Q: What surface does the binder cover on this target, a YbhB/YbcL family Raf kinase inhibitor-like protein from Caulobacteraceae?

Target: MLEKVPAPIGRVLESVRAGMDKLVWADAAVQAPDTIVVESAAFVEDGAMSALFTADGEGVSPPLAWRGVPAGATALILVVEDADSPTPAPFVHALAYGFSPEDQALAAGALSGALGDTGDPAMGQNTYGKARYLPPDPPTGHGPHRYVFQLYALDREPDLPAAASKHQVVEALKGHVIARGRLIGVYERPG

Starting 64-residue minibinder: QERSDFEEHVDDFIEFIADLARKAKRAERAGGAGERRFRRYLALVPASLAYLLALIRAKKEADQ

Predicted starting complex, target first:
Amino acid sequence: MLEKVPAPIGRVLESVRAGMDKLVWADAAVQAPDTIVVESAAFVEDGAMSALFTADGEGVSPPLAWRGVPAGATALILVVEDADSPTPAPFVHALAYGFSPEDQALAAGALSGALGDTGDPAMGQNTYGKARYLPPDPPTGHGPHRYVFQLYALDREPDLPAAASKHQVVEALKGHVIARGRLIGVYERPG
Amino acid sequence: QERSDFEEHVDDFIEFIADLARKAKRAERAGGAGERRFRRYLALVPASLAYLLALIRAKKEADQ
């Protein structure tokens, strides 16, 4: 039987959350028709994500697929944010770009900083400054966190370097998004 | 010179904690009407600081 201490720090912070209104998705400059469908073979919209995709497991990125990319798209950018991080702004868990501008699927682990020559995406910097997927690591007791997988279709090719900063990626989006879609996965650390 | 995203988060969280402390001070001065808020802010300040320090440690480990 585990030794029981008072509720963890996460419980005290339960009401401290960045908020959906602070996501890149909420910026007026990236508004566009919500016509792209983003899905995962591993979880449904608002459904629980396996610990496999988190710091409590292997920490690989989940599988993703999208459809409905419009014919006018010349680039796609993927943004993954924690809407519920106990910080004033959402943590960025992944920035990915350099996709073919078409419907496709990503295998589990595709966002782990692979720079393969067979269609792996280019990665921008997560909040820790690494060009890879940052696995969810929410505080125990804080309650569920919404991880928002956002796909943006652009009408121009962005001029983004390898390991682009969040600022560079966000600036590339503004005024160029012609369609978008998102998927929300939920994770709460057990304990 | 541009701050990193992590530095921006840390700076914003420091200000968040400072604001909590100011709210605690205001709630304490309000007396009976503010007693529940005062206790709430008193709980939030050390919890927020502990989480901030945990974040800084996690970033430092990731830099290793």

A: A largely nonpolar one. The binder's two helices lie across the target's helical V12 and L13, nearby S15 and V16, the loop from P86 to F91, and another loop carrying T127 and Y128. All structures and binding changes here are computed, and none has been confirmed by measurement.

Q: Each round mutates the parent, the best design so far. Do A58->L and K59->M make it a weaker binder?

A: Yes, much weaker, by prediction. Both sit late in helix 2, against target Y128. M59 keeps that contact, while L58 only grazes the ring. Losing the lysine's charge or fitting the leucine poorly could be responsible, but the pair cannot be separated.

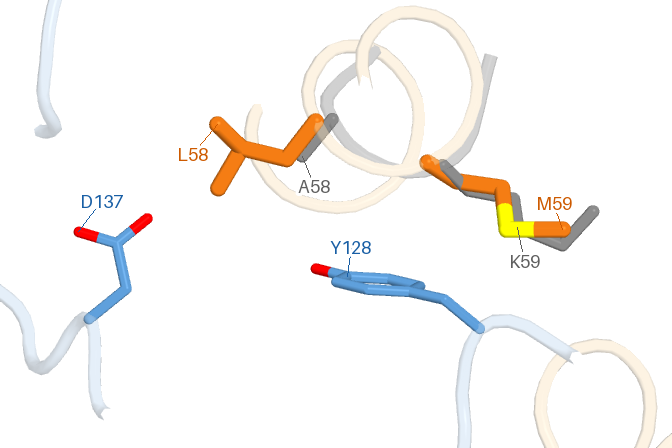
A58->L and K59->M near target Y128 and D137, with old side chains gray, new ones orange and target residues blue. The close-ups each come from a single predicted structure, whose polar contacts are dashed; the text counts only contacts that most of the models share.

Q: Do F16->W and A47->P cost us anything?

A: Yes, a large predicted loss. W16, in helix 1, keeps target V16 and adds P88. P47 still meets target V12 and L13, but binder R40 loses its hydrogen bond to target S15. Proline may distort helix 2, though neither mutation is isolated.

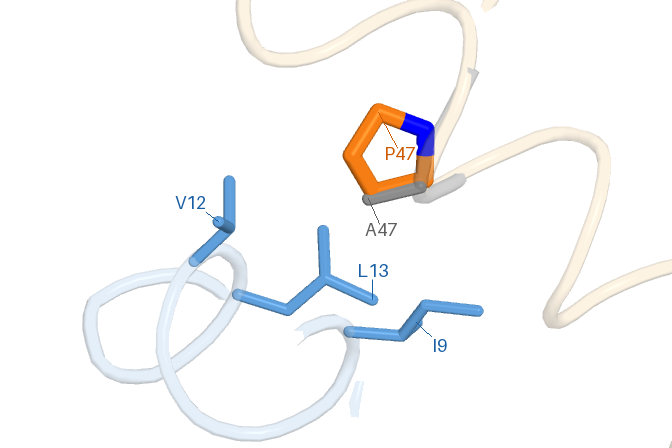
A47->P with target I9, V12 and L13.

Q: How does S48->Y affect the thermodynamic favourability of binding?

A: It falls sharply in the model. The serine, in helix 2, only brushes target L13. Tyrosine reaches target L13, V16 and P86 and hydrogen-bonds to the P86 backbone, while binder F13 shifts from target P88 to T87. The ring probably crowds its neighbours despite its new contacts.

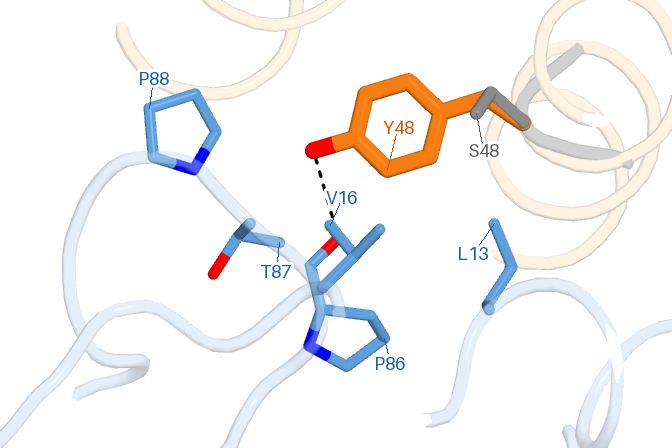
S48->Y with target L13, V16, P86, T87 and P88.

Q: Do L44->Q and S48->Y together reduce affinity?

A: Yes, predicted affinity drops greatly. Q44 stays against target V12, putting a polar amide where leucine matched a nonpolar surface. Y48 meets target L13 and V16, and binder R40 again lets go of target S15. The tyrosine alone gives a large loss, so glutamine's share is unclear.

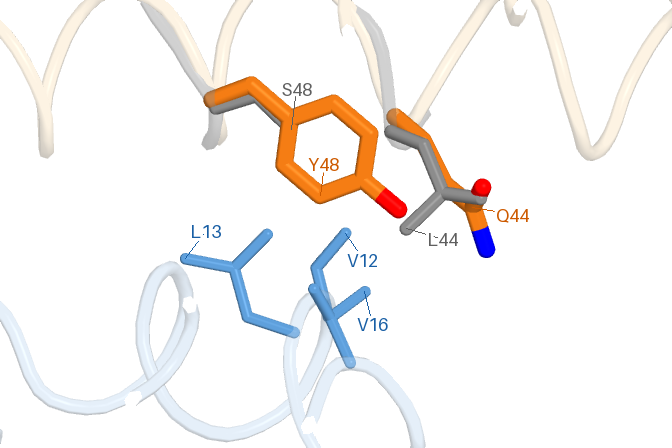
L44->Q and S48->Y with target V12, L13 and V16.

Q: Does A47->I make this a weaker binder?

A: Yes, it is predicted to be far weaker. Isoleucine keeps alanine's contacts with target V12 and L13 and adds I9, but binder R40 loses its bond to target S15. The helices may sit too close here for more than a methyl group.

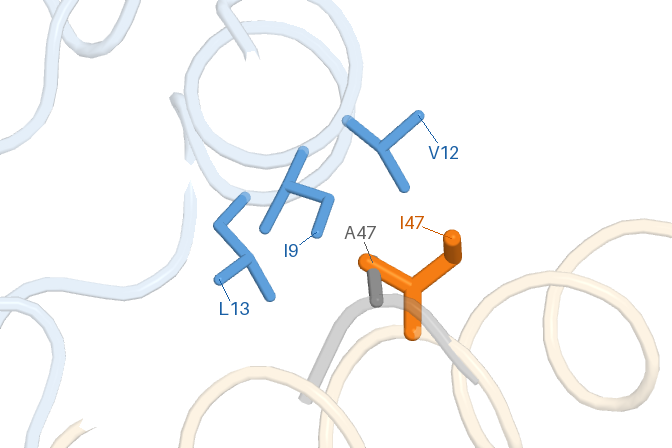
A47->I with target I9, V12 and L13.

Q: Is there a cost to E2->D with A58->Y?

A: No, computed binding roughly holds, and the parent stays. Shortening the acid in the binder's opening loop ends a faint contact with target H167. Y58 keeps target Y128 and adds L2. A large ring evidently fits, so bulk at 58 is an unlikely explanation for round one.

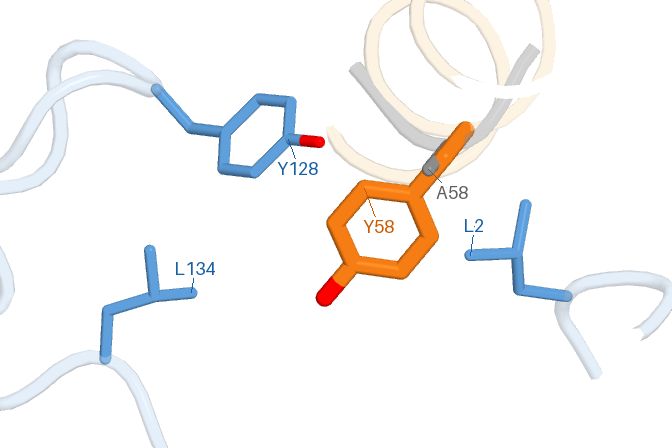
A58->Y with target L2, Y128 and L134.

Q: What does A47->L do to the favourability of binding?

A: It goes down steeply, as modelled. Leucine gains target I9 and keeps V12 but loses L13. Binder F13 also leaves target P88, and binder R40 leaves target S15. Changes in both helices suggest that extra bulk at 47 displaces the whole binder.

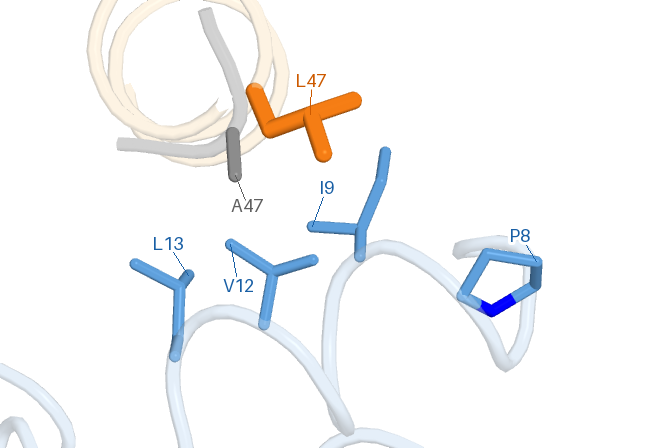
A47->L with target P8, I9, V12 and L13.

Q: Do A43->G and L55->Y lower affinity?

A: Yes, by a wide predicted margin. Position 43, in helix 2, skims target V12 either way. Farther along, Y55 keeps leucine's contact with target F91 and adds T127 and Y128. Meanwhile binder D5 and F6 lose their packing against target T127, and F6 its backbone hydrogen bond there. Tyrosine may be nudging helix 1 aside, although glycine could also loosen helix 2.

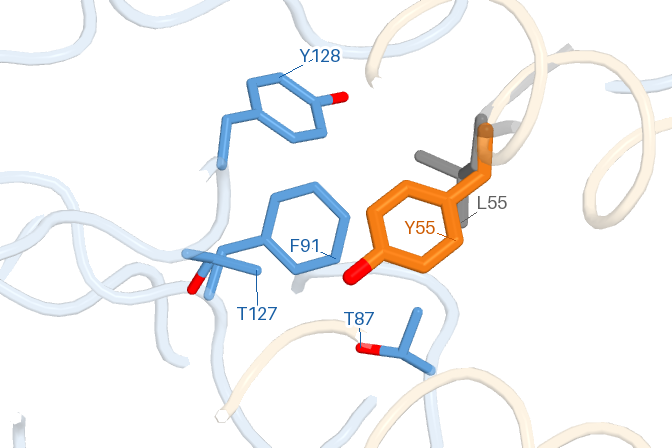
L55->Y with target T87, F91, T127 and Y128.

Q: Is the binder weaker with L44->W and A47->V?

A: Yes, the prediction is much weaker. Tryptophan meets only target V12, as leucine does. Valine adds target I9 to V12 and L13, and the bond from binder R40 to target S15 disappears. This fits crowding at 47, but tryptophan may contribute.

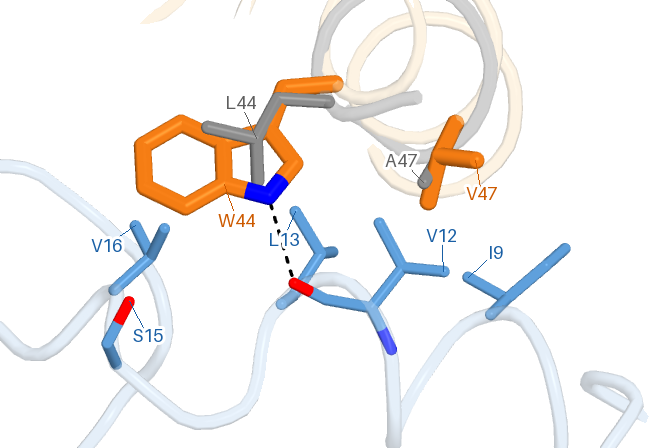
A47->V and L44->W with target I9, V12, L13, S15 and V16.

Q: Do we give up anything with S48->Y and A62->D?

A: Yes, a great deal of predicted binding. Near the end of helix 2, alanine barely reaches target Y128 and K130. Aspartate rests against Y128, forms salt bridges with target K130 and R132, and makes a backbone hydrogen bond to K130. But with Y48 against target L13 and V16, binder F16 loses V16 and binder L44 loses target V12. The tyrosine may mask any benefit from the charge pairing.

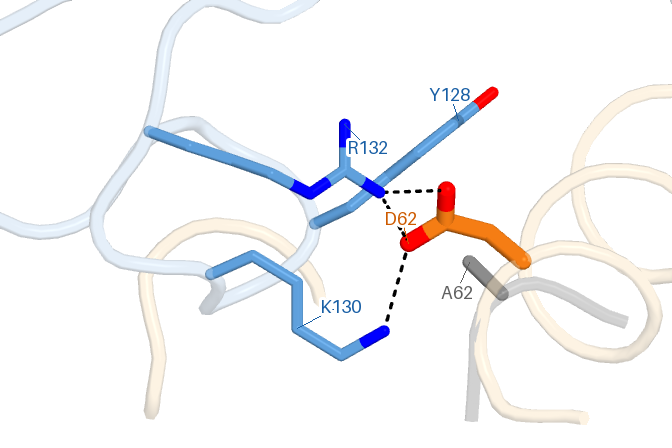
A62->D with target Y128, K130 and R132.

Q: How does the favourability of binding respond to F13->W?

A: The computed value goes far down. Phenylalanine, in helix 1, lies against target P88. Tryptophan spreads across target V16, P86, T87 and P88, and its double ring is probably too large to let the binder settle against that loop.

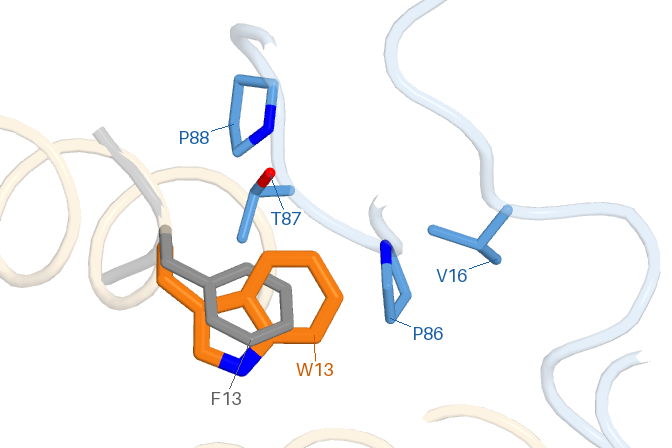
F13->W with target V16, P86, T87 and P88.

Q: Does F13->L reduce affinity?

A: No, it raises predicted affinity, and this design becomes the parent. Leucine trades the ring's contact with target P88 for light touches on P86, T87 and P88. Together with the tryptophan result, this suggests that a smaller nonpolar side chain relieves crowding.

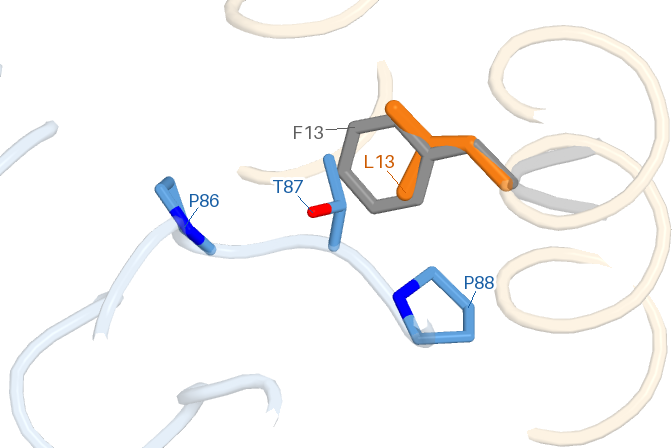
F13->L with target P86, T87 and P88.

Q: Does K25->E weaken the new parent?

A: No, predicted binding is about unchanged, so the mutation is left behind. Neither residue at this helix 1 position keeps contact with the target, which probably explains why reversing the charge matters so little.

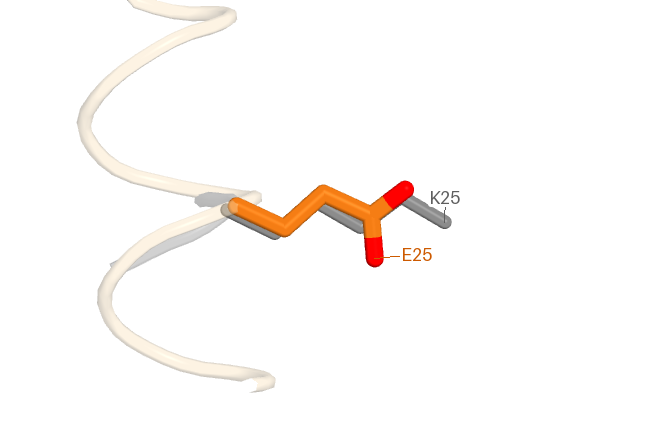
K25->E, with no target residue close enough to draw.

Q: Do P46->G and A62->I cost any binding?

A: No, the model shows a gain, and both pass into the next parent. Isoleucine turns alanine's slight touch into firm packing against target Y128 and K130. Position 46 has no lasting target contact either way, but removing proline may relax helix 2. Binder A50 takes over from A47 against target I9, and binder D63 loses a salt bridge the parent makes with target K130. Either mutation could supply the gain.

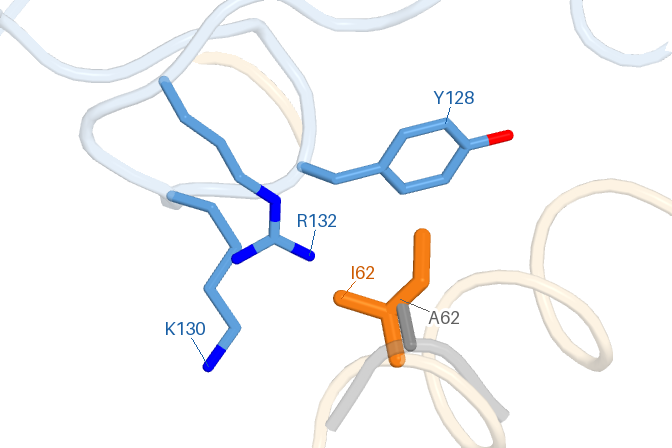
A62->I with target Y128, K130 and R132.

Q: How is the favourability of binding affected by D5->W?

A: It is predicted to drop sharply. Aspartate, early in helix 1, nestles against target T127 and hydrogen-bonds to it. Tryptophan goes to target V92 and K166 instead. Binder F6 loses its backbone bond to T127, and binder H9 its bonds to the backbone of target A89 and P90. The small polar residue seems to hold that network in place.

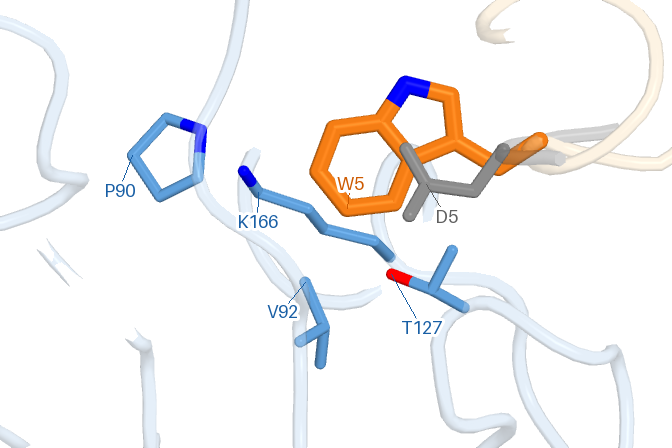
D5->W with target P90, V92, T127 and K166.

Q: Does R40->I reduce affinity?

A: No, expected affinity stays about level, and the parent is kept. In the parent, this helix 2 arginine hydrogen-bonds to target S15 and the V12 backbone. Isoleucine makes no lasting contact, while binder A47 regains target I9. So the broken S15 bond in earlier rounds was probably a sign of displacement more than a cause of the losses.

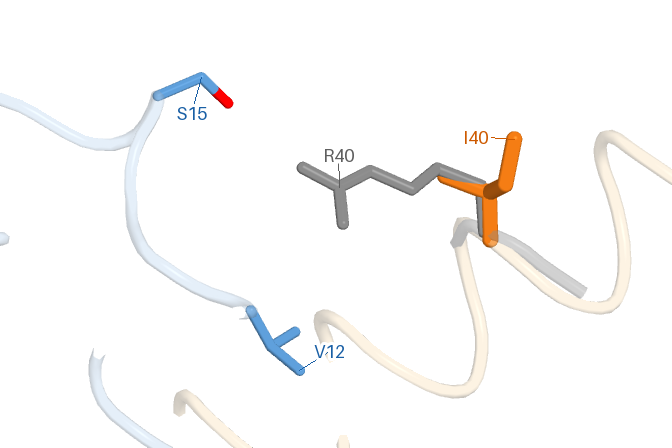
R40->I with target V12 and S15.

Q: Do R3->K and A58->S make a weaker binder?

A: No, modelled binding is about the same, and neither is carried forward. Position 3, in the opening loop, stays clear of the target. S58 keeps target Y128, adds L2 and hydrogen-bonds to the backbone of target E3. Those additions bring no evident gain, and the contacts do not say why.

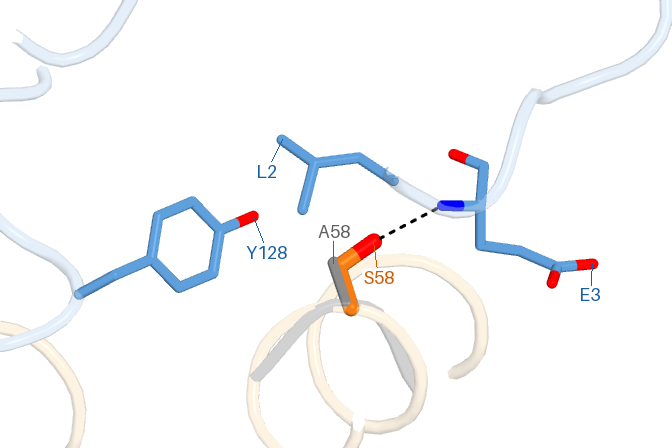
A58->S with target L2, E3 and Y128.

Q: Which design comes out best overall?

A: The one carrying F13->L, P46->G and A62->I. It is predicted to bind better than the start, with a confidently modelled interface.

Final binder: QERSDFEEHVDDLIEFIADLARKAKRAERAGGAGERRFRRYLALVGASLAYLLALIRAKKEIDQ

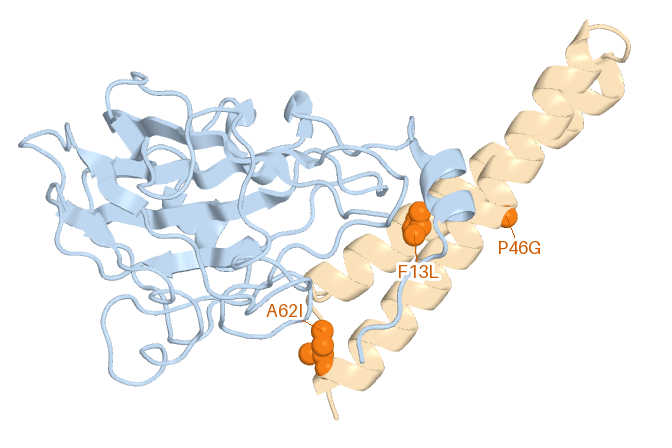
The whole final complex, with the target pale blue, the binder pale orange and side chains that differ from the start as orange spheres.

Q: What does this target want from a binder?

A: The predictions favor a polar anchor beside closely fitted nonpolar side chains. In helix 1, a short acid at 5 and the backbone of F6 hydrogen-bond to target T127, while H9 bonds to the backbone of target A89 and P90. Leucine at 13 does better than either aromatic tried, and binder F16 covers target V16 and P88.

In helix 2, the favored design lays L44, A47 and A50 along the target's I9, V12 and L13. Binder Y51 spans target V5, L13, P86 and P139, and binder L55 meets target F91. Binder K59 and I62 flank target Y128, and binder R57 pairs with target E3, although none of these three is tested alone. Positions 25 and 40 tolerate change, and 58 accepts alanine, serine or tyrosine in the combinations tried.

The predictions argue against anything larger than alanine at 47, tyrosine at 48 and tryptophan at 5 or 13, and less certainly against tyrosine at 55. On this surface, extra bulk often adds contacts yet lowers predicted affinity.